Designing a minibinder for a Schistosoma WD repeat protein

The target is a WD repeat domain-containing protein from Schistosoma, possibly just one domain of it.

Target sequence: MAPLTTTVDQYKLSSLPTDGVTAVRFQPGKAAPQFLVASSWDCTVRIYDVASGSQRLFYQHSTPVLDTAFSDTVHVVSGSLDGELKLFDCNTNQSKFCTIE

Starting binder, 77 residues: SREGLIAALKDILARLNSKPPVINFGKIFIRKDPKTGRPVLVLEIEEERVPKLSEEQKRQVRKLKRRIRRLIRELER

The site lies mostly on the target's strands. The binder's first helix covers target Leu66 to Asp72, its first strand pairs with the backbone of target Tyr11, Leu13 and Val21, its second strand meets target Val24 and Phe26, and its second helix reaches target Leu85 and Ile100.

Every structure and outcome here is computed, and none is measured. Each variant is built on the running best and compared with it. Residues belong to the binder unless assigned to the target.

1. In which direction does A8S shift affinity? Prediction: neither, with affinity likely unchanged. In the first helix, serine rests against target Ser71 just as alanine does, so this spot seems to accept a small polar side chain. The starting design stays the running best.

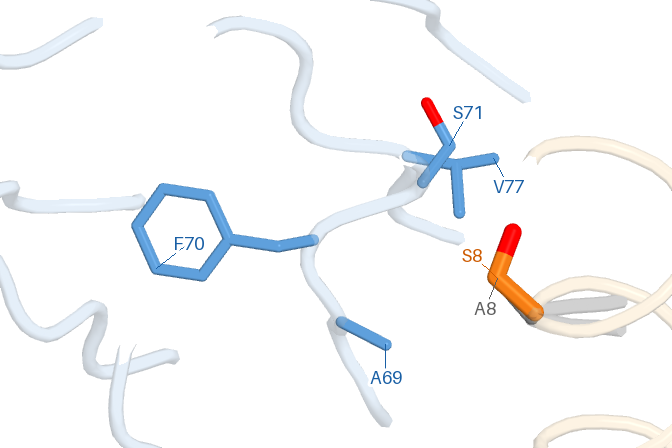
A8S near target Ala69, Ser71 and Val77, with the old side chain gray, the new one orange and target residues blue. Only one of the repeated predictions is pictured each time, with dashes for its possible hydrogen bonds; only those that persist from model to model count as bonds in the text.

2. Could L5F/A8I/P21A/P51A give the binder a tighter hold? Prediction: no, a far looser one. Phe5 keeps target Val77 but loses target Ser71, while Ile8 adds target Ala69. Replacing the loop prolines gives up contacts with target Leu66 and Trp41. A crowded helix or floppier loops could be responsible, and the variant is dropped.

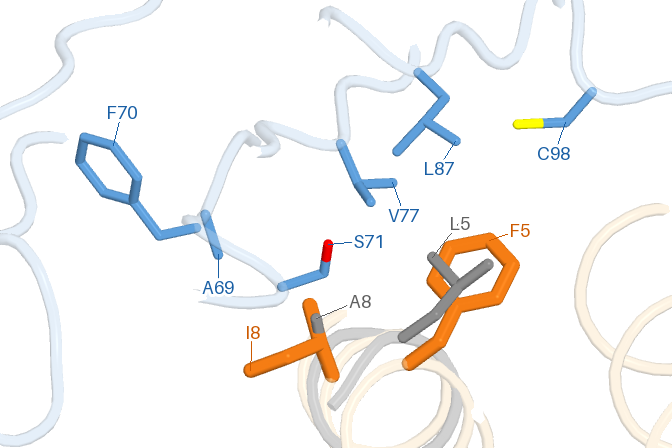
L5F and A8I near target Ala69, Ser71 and Val77.

3. Does K27G sacrifice binding strength? Prediction: no, strength improves. Lys27, in the first strand, lies against target Lys12, whereas glycine only grazes that residue and target Leu16. Removing a positive charge beside another may help, as may a more flexible backbone. Elsewhere, Asp11 gains a salt bridge to target Arg25. This variant becomes the running best.

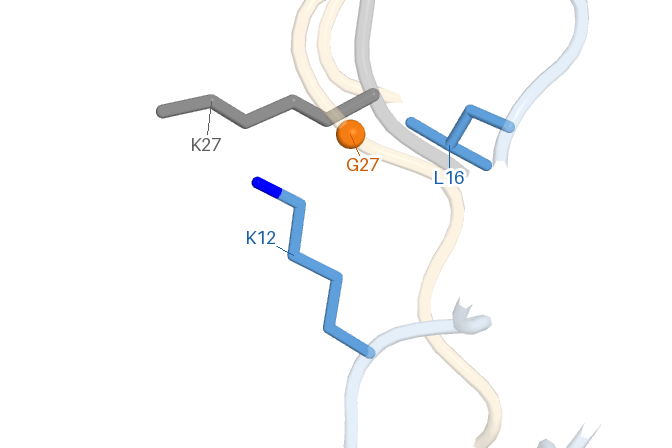
K27G beside target Lys12 and Leu16.

4. Does L9M/I12L/I28F/L53I reduce affinity? Prediction: yes, affinity seems to decrease. Met9 reaches target Val77 and Leu85, and Phe28 extends to target Val21 and Val24. However, Leu12 loses target Thr68 and Ala69, and Ile53 leaves target Trp41. All four positions stay hydrophobic, so shape probably matters, though no one substitution can be blamed. None is kept.

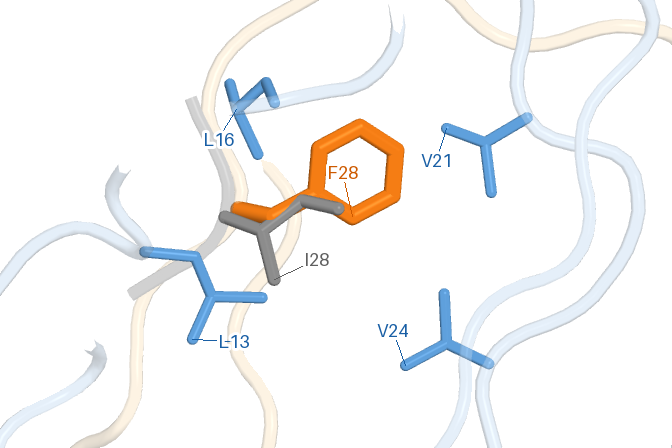
I28F among target Leu13, Leu16, Val21 and Val24.

5. Would ordering S1N/F25E/R31N/L64F give me a better binder? Prediction: no, a far worse one. Asn1, Asn31 and Phe64 retain their predecessors' contacts. Glu25, in the first strand, trades phenylalanine's contact with target Val21 for a negative charge near target Asp19. Repulsion is a plausible cause, but the bulk of Phe64 could also contribute. The running best stands.

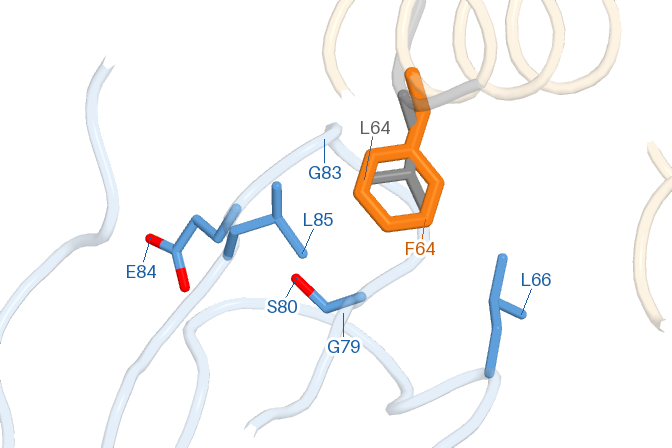
L64F near target Gly79, Gly83 and Leu85.

6. Which way does L64N move affinity? Prediction: downward, and likely by a lot. From the second helix, leucine covers target Gly79, Gly83 and Leu85. Asparagine keeps only target Gly83 among these, and hydrogen bonds to the backbone of target Ser80 and Leu81. Those bonds apparently cannot repay the lost hydrophobic contact and the cost of taking an amide out of water. Leu64 stays.

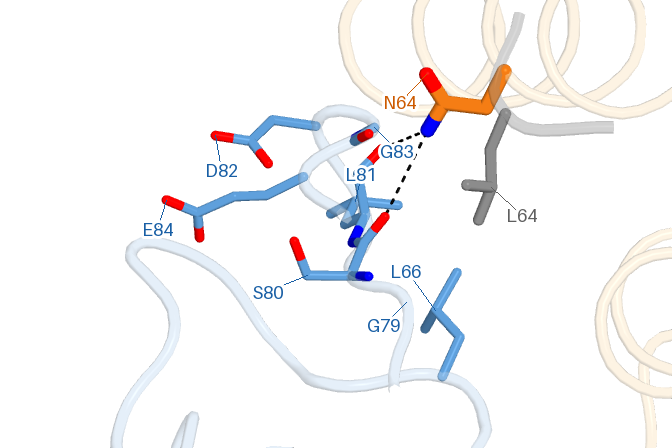
L64N near target Gly79, Ser80, Leu81 and Gly83.

7. Could L9M/R38L/L41I/L64A tighten the binder's hold? Prediction: no, the hold is much looser. Met9, like leucine, only brushes target Val77. In the second strand, Leu38 meets target Ala32, and Ile41 adds target Arg25 to its existing partners. Ala64 loses target Gly79 and Leu85, making it a suspect, though it is not isolated here. The set is discarded.

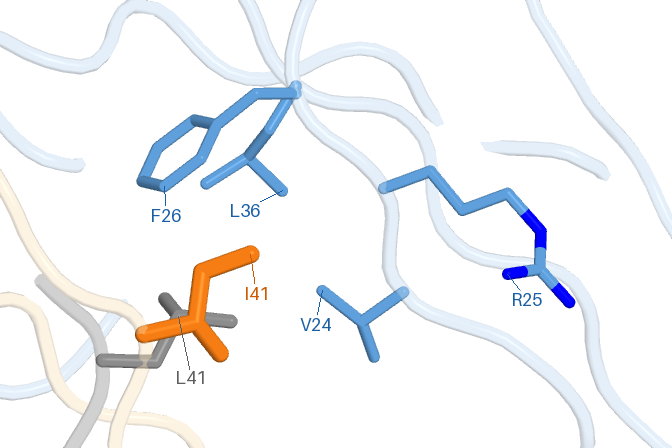
L41I against target Val24, Arg25, Phe26 and Leu36.

8. Does I23A/P39Y/R49V/P51A cost binding strength? Prediction: yes, strength is sacrificed. Ala23 preserves the backbone bond to target Val21, and Tyr39 exchanges target Pro33 for target Ala32. Val49 gives up arginine's salt bridge to target Asp19, and Ala51 scarcely reaches target Trp41. Either loss could matter, and the running best is unchanged.

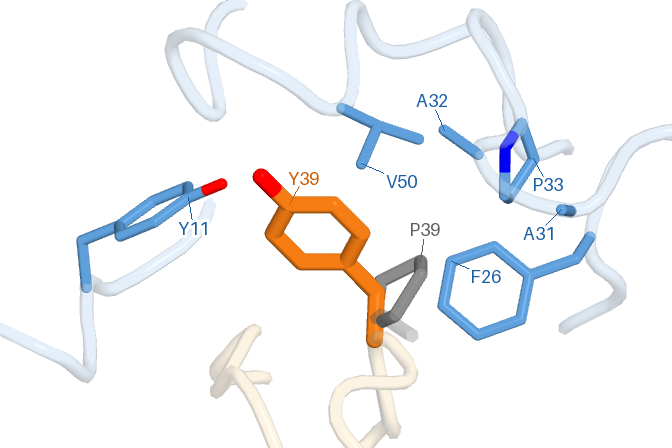
P39Y near target Phe26, Ala32, Pro33 and Val50.

9. Does F29Y lower affinity for the target? Prediction: no, affinity seems steady. Both rings lie along target Gln10, Tyr11 and Lys12, where the first strand pairs with the target. The added hydroxyl seems neither to help nor to hurt, and the running best keeps Phe29.

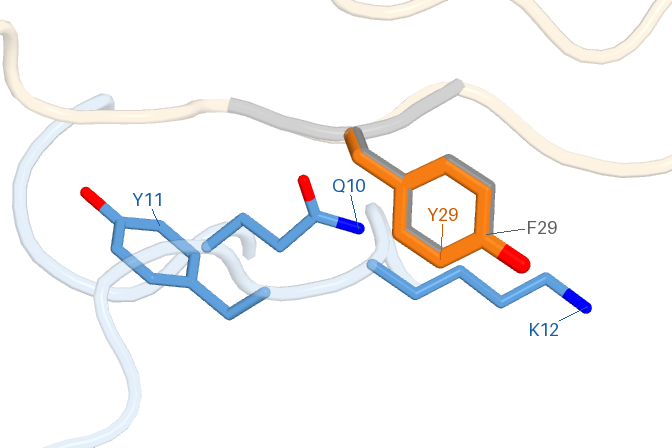
F29Y alongside target Gln10, Tyr11 and Lys12.

10. Would F29M be a better binder to order? Prediction: no, a worse one. Methionine touches the same target Gln10, Tyr11 and Lys12, so the local contacts do not explain the drop. Since phenylalanine and tyrosine fare alike, a flat, rigid ring may suit this surface better than a flexible chain. Methionine is not adopted.

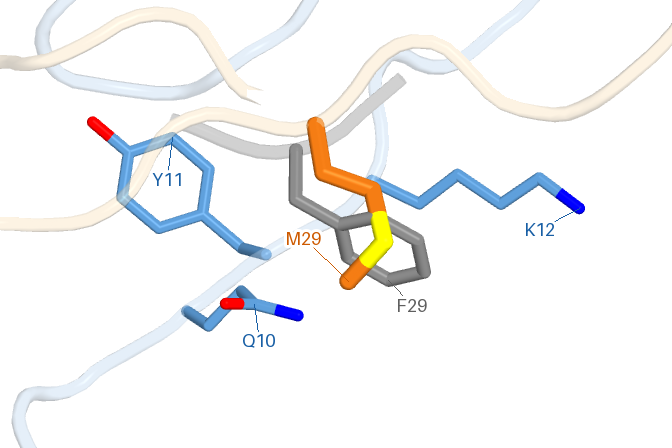
F29M alongside target Gln10, Tyr11 and Lys12.

11. In which direction does F29I/R38E/P39K/R67Y shift affinity? Prediction: downward, with affinity likely dropping. Ile29 loses target Tyr11, Glu38 makes no steady contact, and Lys39 loses target Phe26 and Pro33. In the second helix, Tyr67 lies against target Leu85, Cys98 and Ile100 and forms new hydrogen bonds to the target's backbone. The losses along the strands may outweigh these gains. Nothing carries forward.

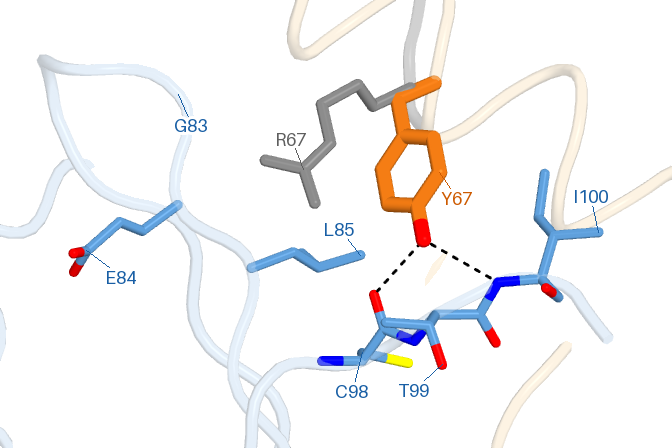
R67Y near target Leu85, Cys98, Thr99 and Ile100.

12. Could L5I/L16E/I23K/L53F give a firmer grip? Prediction: no, a far weaker one. In the first helix, Ile5 loses target Val77, and Glu16 abandons target Leu66, a hydrophobic partner poorly suited to a charge. Lys23 lacks the backbone bond to target Val21, while Phe53 still meets target Trp41. The blame cannot be divided, and the running best remains.

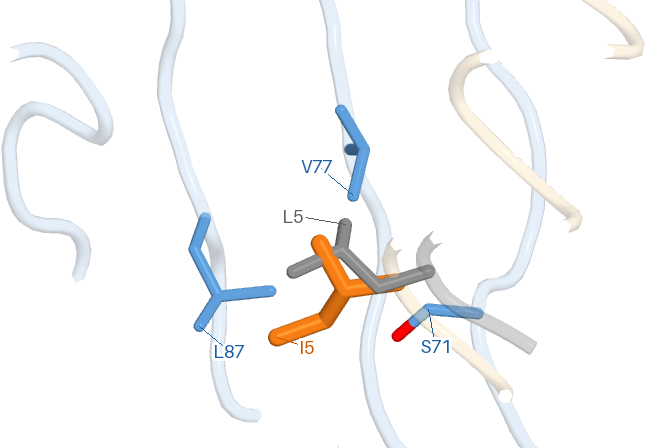
L5I near target Ser71, Val77 and Leu87.

13. Does A14S sacrifice binding strength? Prediction: no, strength is preserved. Neither alanine nor serine makes steady target contact from this position in the first helix, which probably explains the tolerance. Ala14 stays.

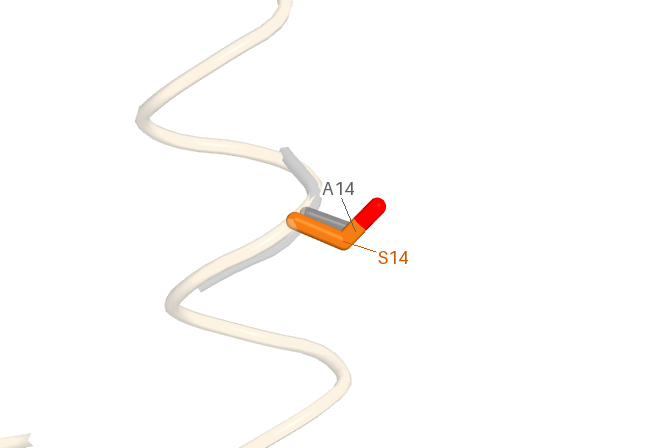
A14S, with no target residue close enough to be drawn.

14. Does L64A reduce the binder's affinity? Prediction: yes, affinity seems to decrease. Alanine hardly reaches target Gly83 and leaves target Gly79 and Leu85 altogether, so leucine's reach appears valuable. The predicted penalty is smaller than with asparagine, suggesting that a polar group here costs more than a gap. It is also smaller than in variant 7, implicating that variant's other substitutions too. Leu64 is retained.

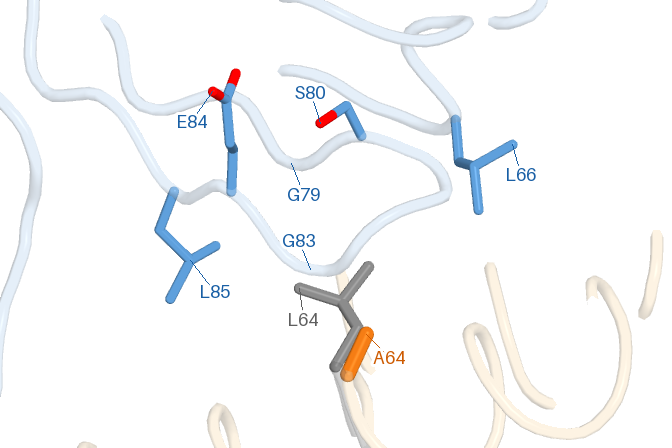
L64A near target Gly79, Gly83 and Leu85.

15. Would ordering Q60M give me a better binder than I have now? Prediction: no, an equivalent one. Methionine sits against target Asp82 from the second helix, as glutamine does. A charged neighbor presumably offers little reward for a more hydrophobic side chain, and Gln60 stays.

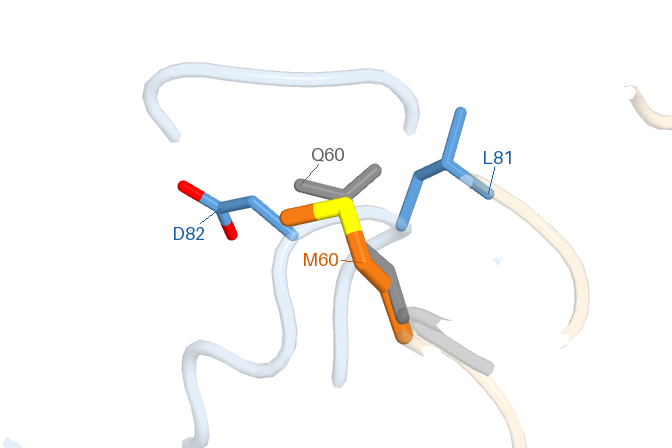
Q60M beside target Leu81 and Asp82.

16. Which way does A8G/V22S/I30T/R31S move affinity? Prediction: downward, and likely steeply. Gly8 loses target Ser71, and Ser22 only skims target Gly20 and Trp41, which valine covers. Thr30 and Ser31 add hydrogen bonds to the target's backbone, but Thr30 gives up isoleucine's side-chain contact with target Tyr11 and Leu13, and Ser31 leaves target Gln10. Lost hydrophobic burial is a reasonable explanation for the set, which is dropped.

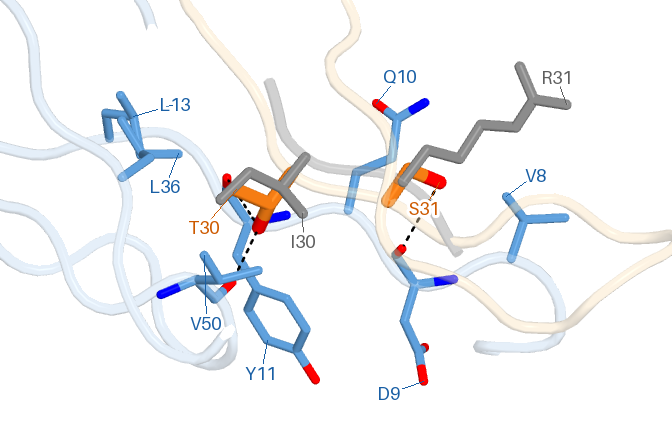
I30T and R31S near target Asp9, Gln10, Tyr11, Leu13 and Val50.

17. Could R70Q give the binder a tighter hold? Prediction: no, the hold stays similar. Late in the second helix, both side chains lean on target Ile100. The contact probably relies on their carbon stems more than on charge. The running best keeps Arg70.

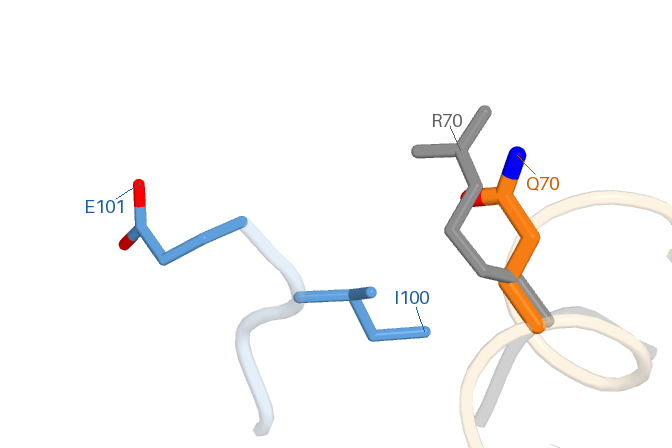
R70Q beside target Ile100 and Glu101.

18. Does I23Y/G26K/F29Y/E48I give up binding strength? Prediction: no, strength improves. Tyr23 and Lys26 maintain backbone hydrogen bonds to target Val21 and Lys12 respectively, Tyr29 keeps phenylalanine's partners, and position 48 has no steady target contact before or after. These contacts do not explain the gain, and F29Y alone is neutral. The new side chains may stabilize the binder's own strands. Asp11 loses its salt bridge to target Arg25, so that pairing seems dispensable. All four substitutions enter the running best.

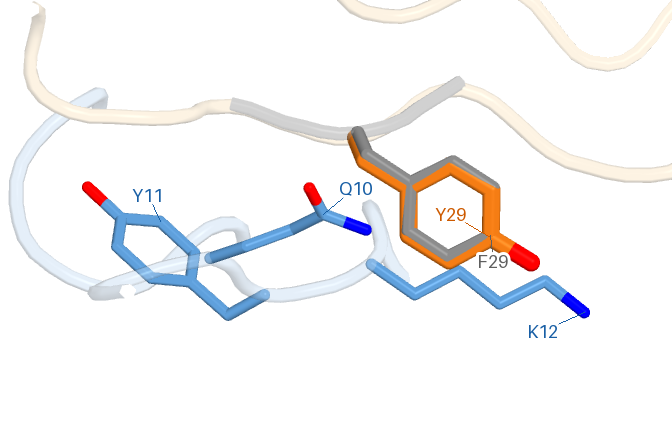
F29Y, one substitution of this variant, beside target Gln10, Tyr11 and Lys12.

19. Does I12V/R15N/K32R/I68T reduce affinity? Prediction: yes, affinity seems to decrease. Val12 keeps target Asp67 but loses target Thr68, Ala69 and Val77. Asn15 replaces the salt bridge to target Asp67 with a hydrogen bond, and Thr68 only grazes target Leu85. Arg32 gains a backbone bond to target Asp9, which apparently cannot offset the thinner contacts of both helices. The variant is not kept.

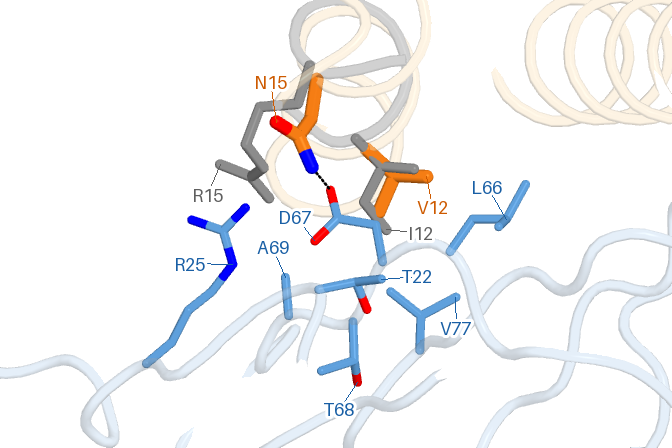
R15N and I12V near target Arg25, Asp67, Thr68, Ala69 and Val77.

The best design overall is variant 18, carrying I23Y/G26K/K27G/F29Y/E48I. It is predicted to bind far better than the start, and its interface is modelled with confidence.

Final binder: SREGLIAALKDILARLNSKPPVYNFKGIYIRKDPKTGRPVLVLEIEEIRVPKLSEEQKRQVRKLKRRIRRLIRELER

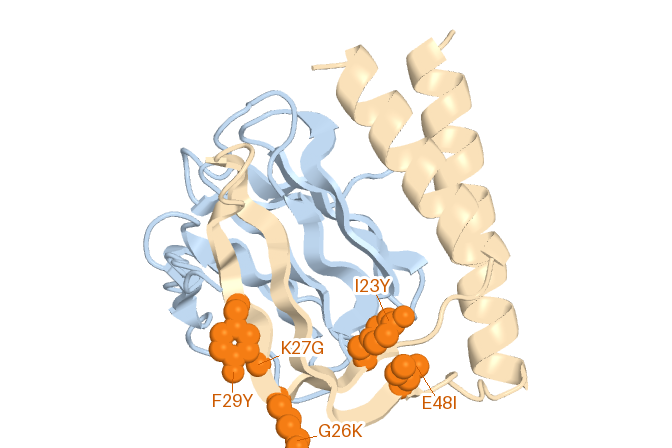
The final complex, with the target pale blue, the binder pale orange and side chains that differ from the start as orange spheres.

What does this target want from a binder? The predictions favor a strand that pairs with the backbone of target Tyr11, Leu13 and Val21, supported by hydrophobic contacts from both helices. Single substitutions give the clearest guidance. They favor leucine at position 64 over target Gly79, Gly83 and Leu85, an aromatic ring at 29 along target Gln10 to Lys12, and glycine over lysine at 27 beside target Lys12. Positions 8, 14, 60 and 70 tolerate the modest changes tried.

Evidence from combined substitutions is less certain. It favors keeping Leu5, Ile12 and Leu16 on the target's surface around Leu66 to Val77, Ile28 and Ile30 against target Leu13, Pro39 and Leu41 against target Phe26, and Ile68 against target Leu85. Val22, Pro51 and Leu53 supply nonpolar contact with target Trp41, while Arg15 and Arg49 complement target Asp67 and Asp19. Tyr23, Lys26, Tyr29 and Ile48 are favored as a group.

The predictions argue against shrinking the hydrophobic anchors, trading them for polar side chains even when new hydrogen bonds form, and placing a negative charge near target Asp19.